The surface this binder covers is mostly greasy: an exposed tryptophan, a phenylalanine and several small aliphatic side chains, drawn from helices and the loops beside them. One acidic residue sits among them and offers a charge to pair with. The target is an aminotransferase class I/class II large domain-containing protein, and the sequence shown may be one domain of it. The binder is a nanobody, a single antibody domain that reaches out with three loops, CDR1, CDR2 and CDR3. No experiment stands behind what follows: structures and binding effects alike are computational predictions, and whether any of these designs really binds is unknown.

Target sequence: MVPLPVQNAMVAALSDESHVQQQSARYQNRRSILMPALTKSGFTIKHSEAGLYIWCTRNEDCWQSVDWFAALGVLVTPGSFYGDPSFIRIALTARDEQIKSVAERISA
Starting nanobody: QVQLVETGGGLVQPGGSLRLSCTASGFTGPIRYMTWYRQAPGKQRELVAVIFTINNATNYTDSVRGRFTISRDNTKNMVYLQMNSLKPEDTAVYYCNVDKADSWGQGTQVTVSS

The predicted pose of the binder on its target:
């Protein structure tokens, strides 16, 4: 069981339970956009199909990954908070346009 | 070389509050993130909190969430840790860092004891 971590500032909180089904489809779409870009950049993605985030590693210290994303204007959560210092967590709650922009920046 | 100076530690009773400050100098570009770590006796240094400078987004280790607040002063390259509802488990030497620099300051001792 993965505990619910504090979300970073790129994340918009969901407040309406009646929209859960529509939001699930949006998160799956966002995941399908980001995962190929992450893989091309050398990240290995762990399973997170039910979550609001992607858990992944490039087999480097998580702060090296954080630095790499920060240089591209992208904020990610270091896995050191969860005892896995080679992993990062990426939130899927940003707007679709932002997700697409992120995918393009990390694929370049 | 980055230089880090931590202040504000002290002895406080459980339930009390302290505000830690960190001054960073010697860096050559914009700071991307600022952090607080702590090290209790016989334990490894652990990440406590981070603030990202682009939008002031923050994150915390679970044991301090809701009790500690990281903040910064952009104009002075200072980072702060407001510690409320302190517990004996928070006793440690606290260290700041910026952009995961290889150097560390002396740290500041926080002792929570009745």
């Amino acid at each position: 069981m993965v505990p619910l971590p504090v979300q970073n500032a790129m994340v918009a909180a969901l407040s309406d339970e009646s929209h859960v089904q529509q939001q699930s489809a949006r998160y799956q779409n966002r995941r399908s956009i980001l995962m190929p870009a992450l893989t091309k950049s050398g990240f290995t993605i762990k399973h997170s199909e039910a979550g609001l985030y992607i858990w992944c590693t490039r087999n480097e210290d998580c702060w090296q990954s954080v630095d790499w994303f920060a240089a591209l204007g992208v904020l990610v959560t270091p896995g050191s908070f969860y005892g896995d210092p080679s992993f990062i967590r990426i939130a899927l709650t940003a707007r679709d346009e932002q997700i697409k922009s992120v995918a393009e920046r990390i694929s370049a | 070389q980055v230089q880090l100076v931590e202040t504000g530690g002290g002895l406080v009773q459980p339930g009390g509050s302290l505000r830690l400050s960190c001054t960073a100098s010697g860096f050559t570009g914009p700071i991307r993130y600022m952090t607080w770590y702590r090290q209790a006796p016989g334990k490894q240094r652990e990440l406590v909190a981070v603030i990202f400078t682009i939008n002031n987004a923050t994150n915390y280790t679970d044991s301090v969430r809701g009790r500690f607040t990281i903040s910064r002063d952009n104009t002075k390259n200072m980072v702060y840790l407001q510690m409320n509802s302190l517990k004996p488990e928070d006793t440690a030497v606290y260290y700041c860092n910026v952009d995961k620099a290889d150097s560390w300051g002396q740290g500041t001792q926080v002792t929570v004891s009745s």

Residues are numbered sequentially along each chain. On the target, W63, V66, D67 and F81 lie in helices, and L75 lies in a loop. On the nanobody, R32 in CDR1 forms a salt bridge with D67, while Y33 beside it rests on W63, V66 and D67 and hydrogen-bonds to D67. In CDR2, V50 covers W63 and F81, F52 covers V66 and L75, I54 meets L75, and N59 meets F81. Framework residue L47 also lies on W63 and F81, and K100 in CDR3 lies on W63. Each variant below is built on the parent sequence, meaning the best design so far.

Q: T35 in CDR1 sits against the target's W63, and N59 in CDR2 against F81. Does T35E+N59L improve binding to the target?
A: No, it is predicted to make binding much worse, so the parent sequence stays. Neither new side chain settles into a reliable modelled position. E35 would bring a negative charge to an aromatic neighbor, which may be part of the problem, but the two changes can't be separated.

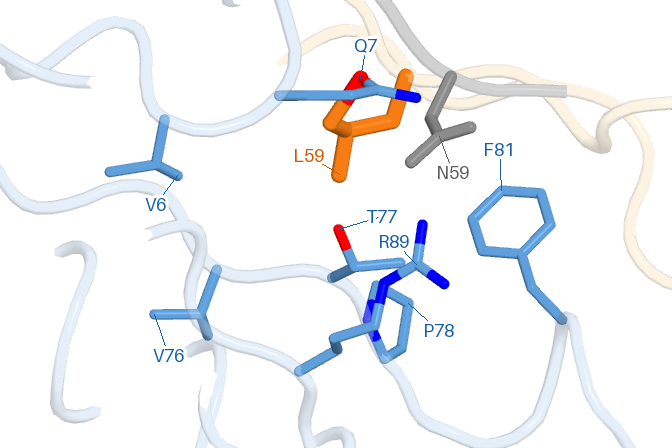
Close-up of N59L, with target residues including V76, P78 and F81; the old side chain is gray, the new one orange and the target's residues blue. Here and below, any dashes link polar atoms that lie close in one sampled model; the text goes by what most predictions agree on, which may be fewer bonds.

Q: F52 in CDR2 covers V66 and L75, while its neighbor N55 only grazes L75. Does the F52V+N55W variant still hold onto the target as well as before?
A: No, it is expected to hold on far less well, and the parent sequence is kept. The model gives no trustworthy placement for V52 or W55. Valine is smaller than phenylalanine and has no ring, so it probably offers V66 and L75 less to rest on.

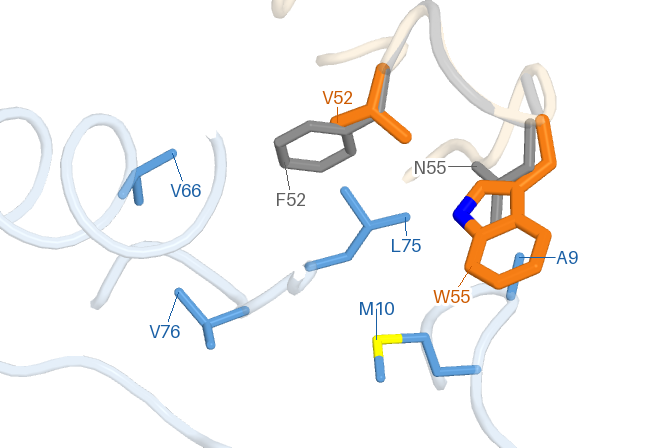
Close-up of F52V and N55W laid onto the parent's pose, with target residues including V66 and L75.

Q: R32 in CDR1 makes the salt bridge with D67, and N59 in CDR2 lies on F81. Does the R32H+N59W variant show enhanced affinity over the parent sequence?
A: No, its predicted affinity is strongly diminished, and neither change is carried forward. The new contacts can't be read with confidence. Histidine is usually only partly charged near neutral pH, so it may be a weaker partner for D67 than arginine.

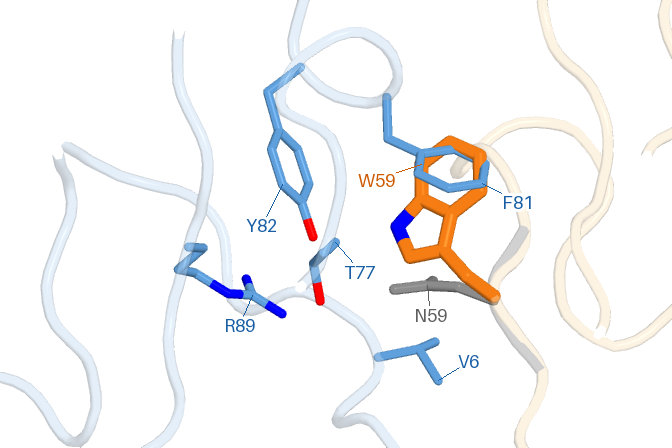
Close-up of N59W laid onto the parent's pose, with target residues including T77, F81 and Y82.

Q: Two CDR2 residues change together: V50, which touches W63 and F81, and F52, which touches V66 and L75. Does V50L+F52V improve binding to the target?
A: No, the prediction is worse binding, though not drastically so, and the parent sequence stands. The new side chains have no dependable pose. Both replacements are still greasy, so character alone doesn't explain the loss; the smaller side chain at 52 may contribute.

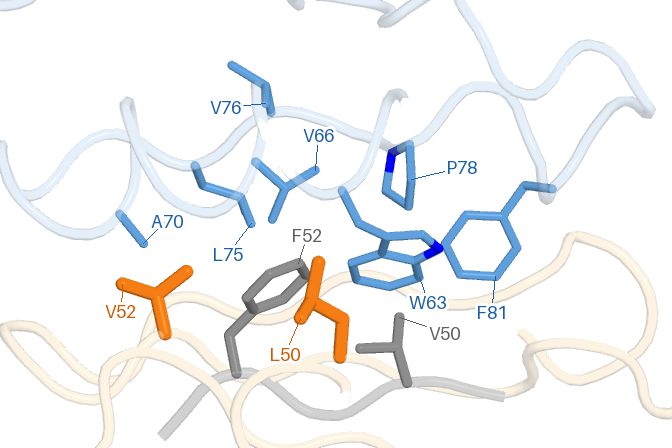
Close-up of V50L and F52V, with target residues including W63, V66, L75 and F81.

Q: Y33 in CDR1 touches W63, V66 and D67 and hydrogen-bonds to D67; T35 touches W63. Does the Y33P+T35R variant still hold onto the target as well as before?
A: No, it is modelled as holding on much less well, so both original residues remain. Where P33 and R35 end up is uncertain. Proline has neither tyrosine's aromatic ring nor its hydroxyl, so contacts with W63 and D67 are likely to suffer.

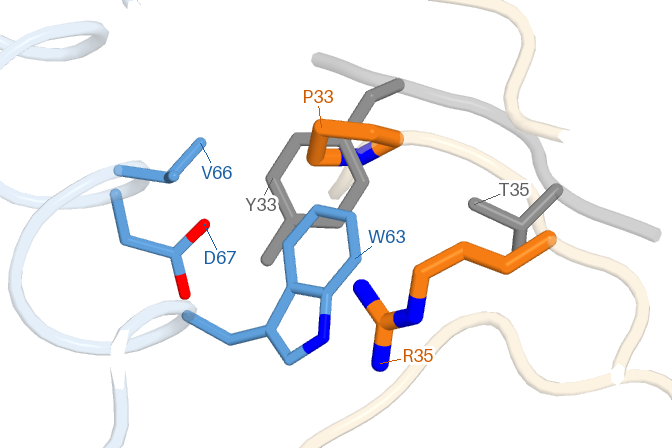
Close-up of Y33P and T35R, with target residues W63, V66 and D67.

Q: T35 in CDR1 rests on W63, and I54 in CDR2 rests on L75. Does the T35K+I54R variant show enhanced affinity over the parent sequence?
A: No, affinity is predicted to be greatly diminished, and the parent sequence is unchanged. Neither K35 nor R54 has a clear resting place in the model. A likely cost is placing two positive charges beside largely nonpolar neighbors, though the share owed to each is unknown.

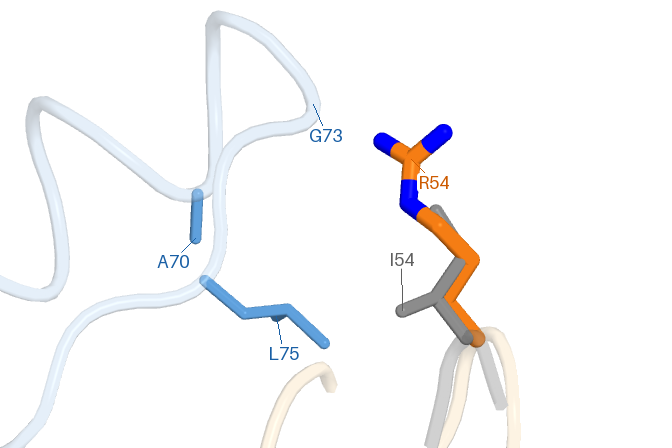
Close-up of I54R, with target residues A70, G73 and L75.

Q: F52 covers V66 and L75, and I54 also meets L75, all from CDR2. Does F52D+I54V improve binding to the target?
A: No, binding is expected to become much worse, and the change is dropped. The model can't place D52 or V54 with assurance. Aspartate swaps a large greasy ring for a small negative charge, a poor match for V66 and L75.

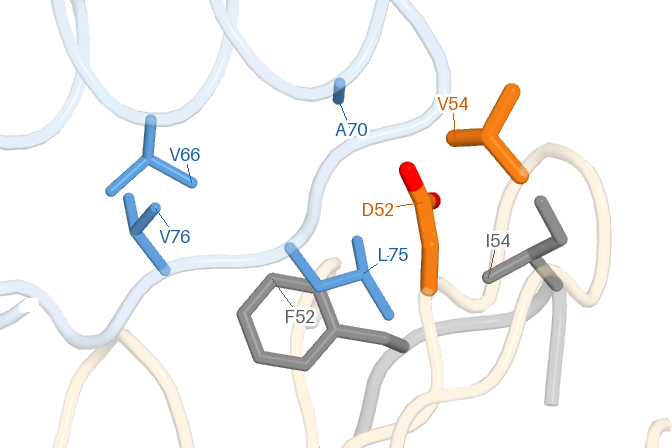
Close-up of F52D and I54V, with target residues V66, A70, L75 and V76.

Q: Y33 in CDR1 bridges W63, V66 and D67, while A57 in CDR2 just brushes L75. Does the Y33G+A57P variant still hold onto the target as well as before?
A: No, it is predicted to hold on far less well, leaving the parent sequence in place. No reliable contacts emerge for either new residue. Glycine has no side chain beyond a hydrogen, so it can't replace what the tyrosine ring covers.

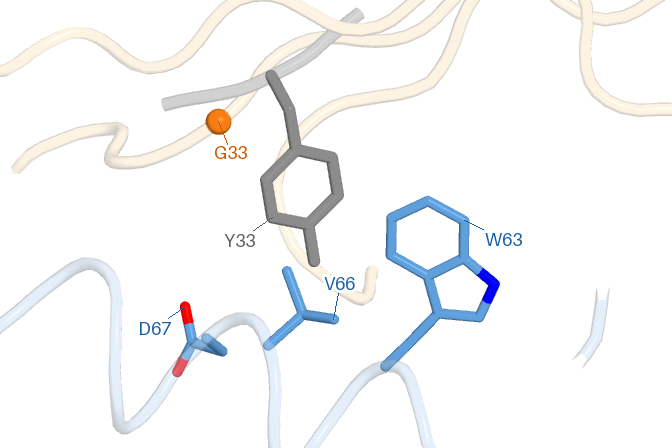
Close-up of Y33G, with target residues W63, V66 and D67.

Q: The CDR1 neighbors R32, salt-bridged to D67, and Y33, lying on W63, V66 and D67, change together. Does the R32H+Y33N variant show enhanced affinity over the parent sequence?
A: No, the predicted affinity is diminished, by a plain rather than a large margin, and both changes are set aside. The positions of H32 and N33 are unclear. The loss of the aromatic ring at 33 probably matters, but the pairing hides how much.

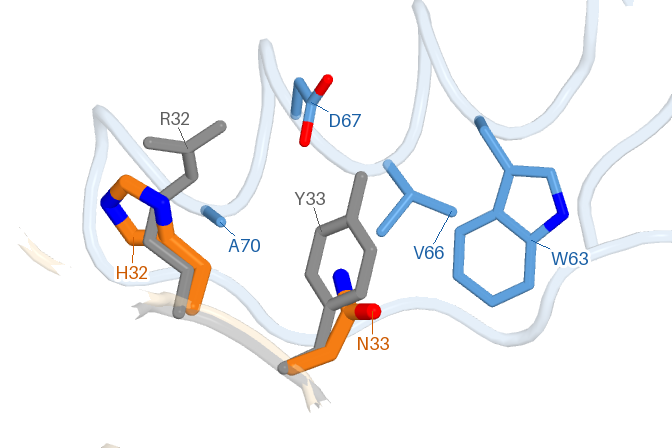
Close-up of R32H and Y33N laid onto the parent's pose, with target residues W63, V66, D67 and A70.

Q: R32 pairs with D67 from CDR1, and A57 skims L75 from CDR2. Does R32L+A57M improve binding to the target?
A: No, the computed result is worse binding, again by a plain margin, so R32 and A57 stay. The model doesn't fix the new contacts. Leucine carries no charge, so the salt bridge to D67 can't form through it.

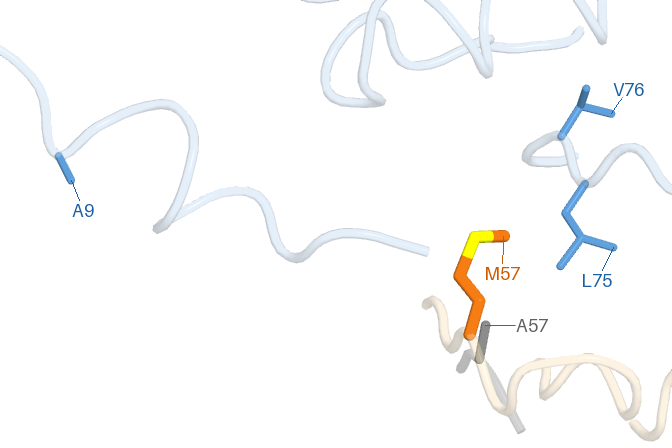
Close-up of A57M, with target residues A9, L75 and V76.

Q: In CDR2, V50 lies against W63 and F81, and N59 lies against F81. Does the V50I+N59W variant still hold onto the target as well as before?
A: No, it is expected to hold on much less well, and the parent sequence remains. Neither I50 nor W59 has a well-defined pose. Isoleucine is a mild swap and tryptophan a bulky one, but the contacts don't show which is to blame.

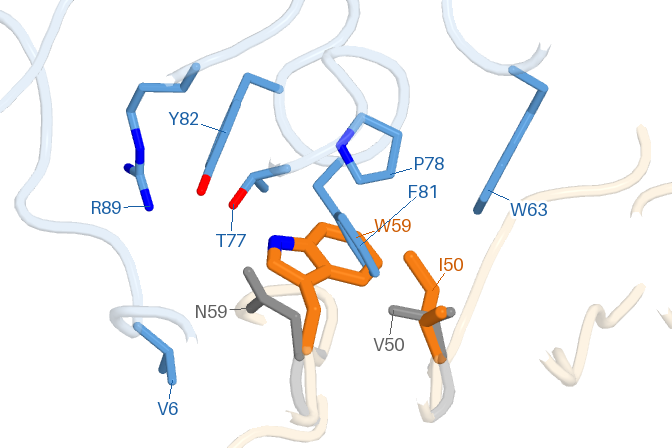
Close-up of V50I and N59W laid onto the parent's pose, with target residues including W63, P78 and F81.

Q: N55 and A57, both in CDR2, each make only slight contact with L75. Does the N55G+A57S variant show enhanced affinity over the parent sequence?
A: Yes, the predicted affinity is enhanced by a plain margin, and both changes join the parent sequence. G55 has no lasting contact with the target, and S57 still only grazes L75. The contacts therefore don't explain the gain, nor say which change brings it.

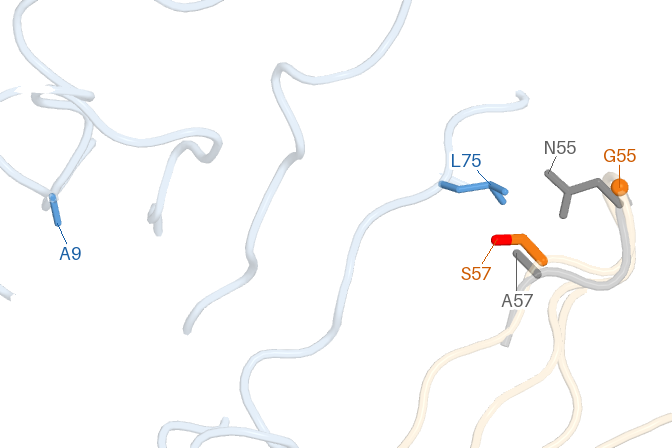
Close-up of N55G and A57S, with target residues A9 and L75.

Q: In CDR3, D99 has no lasting contact with the target, while K100 lies on W63. Does D99Q+K100N improve binding to the target?
A: Yes, by a large margin in the prediction, and both changes are carried forward. Q99 now hydrogen-bonds to D67, and N100 keeps the contact with W63. Replacing D99 removes a negative charge from the neighborhood of the acidic D67, which plausibly helps, though the two changes are not tested apart.

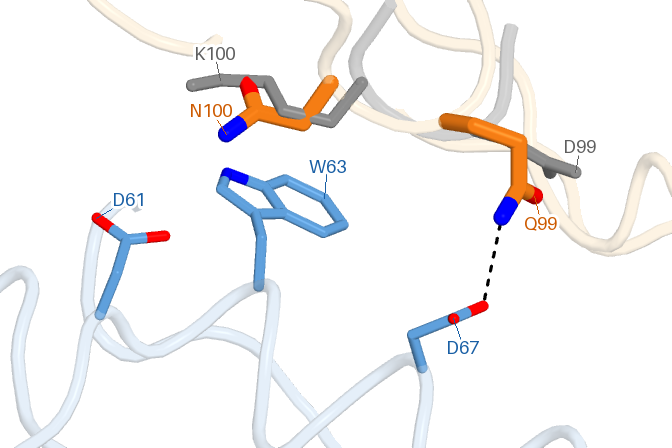
Close-up of D99Q and K100N, with target residues D61, W63 and D67.

Q: F52 still covers V66 and L75 in the updated parent sequence, and I54 now lightly touches A70, G73 and L75. Does the F52V+I54M variant still hold onto the target as well as before?
A: No, it is modelled as holding on far less well, and the parent sequence is kept. This time the new contacts are visible: V52 meets A70 and L75 but no longer V66, M54 meets G73, and S57 gains L75. Elsewhere, framework residue Y37 loses its hydrogen bond to W63. The smaller V52 likely covers less of the greasy surface.

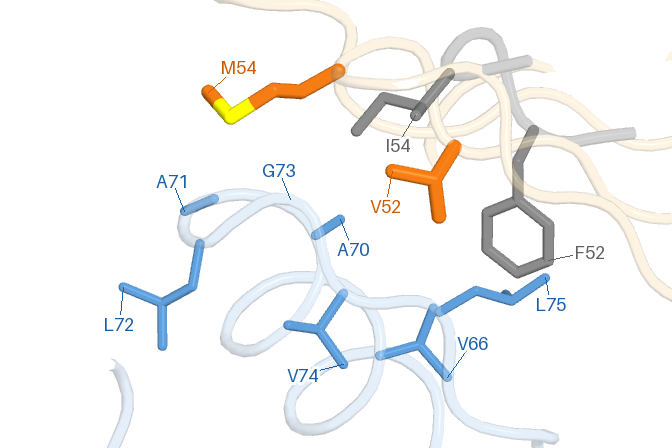
Close-up of F52V and I54M, with target residues including V66, A70, G73 and L75.

Q: R32 now touches A70 and A71 as well as pairing with D67, and F52 covers V66 and L75. Does the R32I+F52P variant show enhanced affinity over the parent sequence?
A: No, affinity is predicted to be strongly diminished, so neither change is kept. I32 and P52 lack a dependable pose. The pair gives up both a positive charge facing D67 and an aromatic ring, and either loss could weigh heavily.

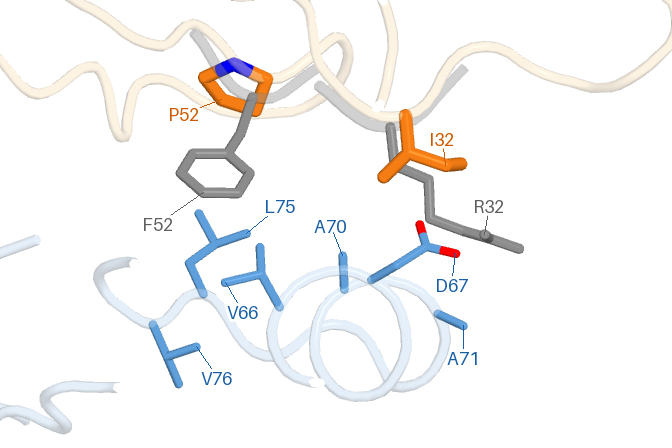
Close-up of R32I and F52P laid onto the parent's pose, with target residues including V66, D67, A70 and L75.

Q: R32 pairs with D67 and touches A70 and A71; Y33 lies on W63, V66 and D67. Does R32D+Y33S improve binding to the target?
A: No, binding is expected to be much worse, and the parent sequence stands. The new contacts remain unresolved. D32 would set a negative charge near the negative D67, where repulsion is likely.

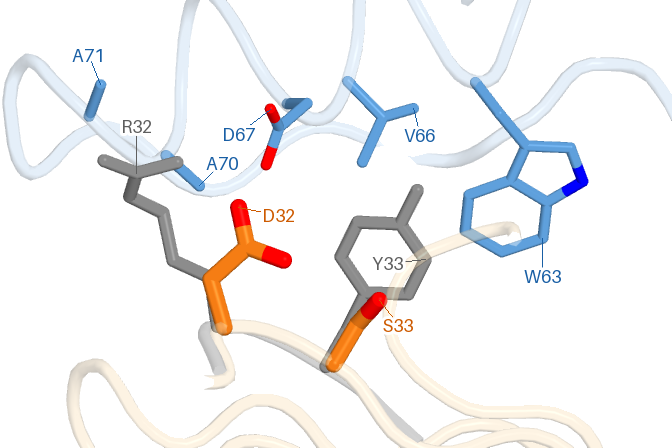
Close-up of R32D and Y33S laid onto the parent's pose, with target residues W63, V66, D67, A70 and A71.

The best design overall is therefore the starting nanobody with N55G, A57S, D99Q and K100N, predicted to bind far better than the start.

Final nanobody: QVQLVETGGGLVQPGGSLRLSCTASGFTGPIRYMTWYRQAPGKQRELVAVIFTIGNSTNYTDSVRGRFTISRDNTKNMVYLQMNSLKPEDTAVYYCNVQNADSWGQGTQVTVSS

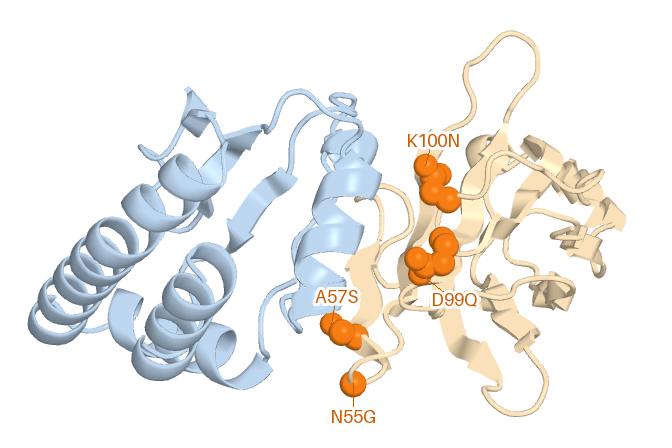
The whole final complex, with the target pale blue, the binder pale orange, and the side chains that differ from the start shown as orange spheres.

What does this target want from a binder? The predictions favor a positive charge at 32 to pair with D67: histidine, leucine, isoleucine and aspartate all appear in weaker variants. They favor tyrosine at 33, where proline, glycine, asparagine and serine all lack the ring that lies on W63 and V66. At 52 they favor a large aromatic side chain over V66 and L75, since valine, aspartate and proline each accompany a loss. Every one of those changes comes with a partner, so the individual effects stay uncertain.

Around W63 and F81, the predictions favor keeping V50, T35 and N59. Charged residues at 35 are best avoided, and neither leucine nor tryptophan at 59 appears in a variant that gains. L47 and Y37 also serve this patch but are never changed here. At 54, isoleucine outlasts arginine, valine and methionine, always in paired tests.

At the lightly touching positions 55 and 57, small residues are favored: glycine and serine arrive with a gain, while tryptophan at 55, and proline or methionine at 57, arrive with losses. In CDR3, the predictions favor uncharged polar side chains, with Q99 reaching D67 and N100 resting on W63. The broad lesson is to match the greasy patch with greasy or aromatic side chains, answer D67 with a positive charge or a hydrogen bond, and keep negative charge away from it.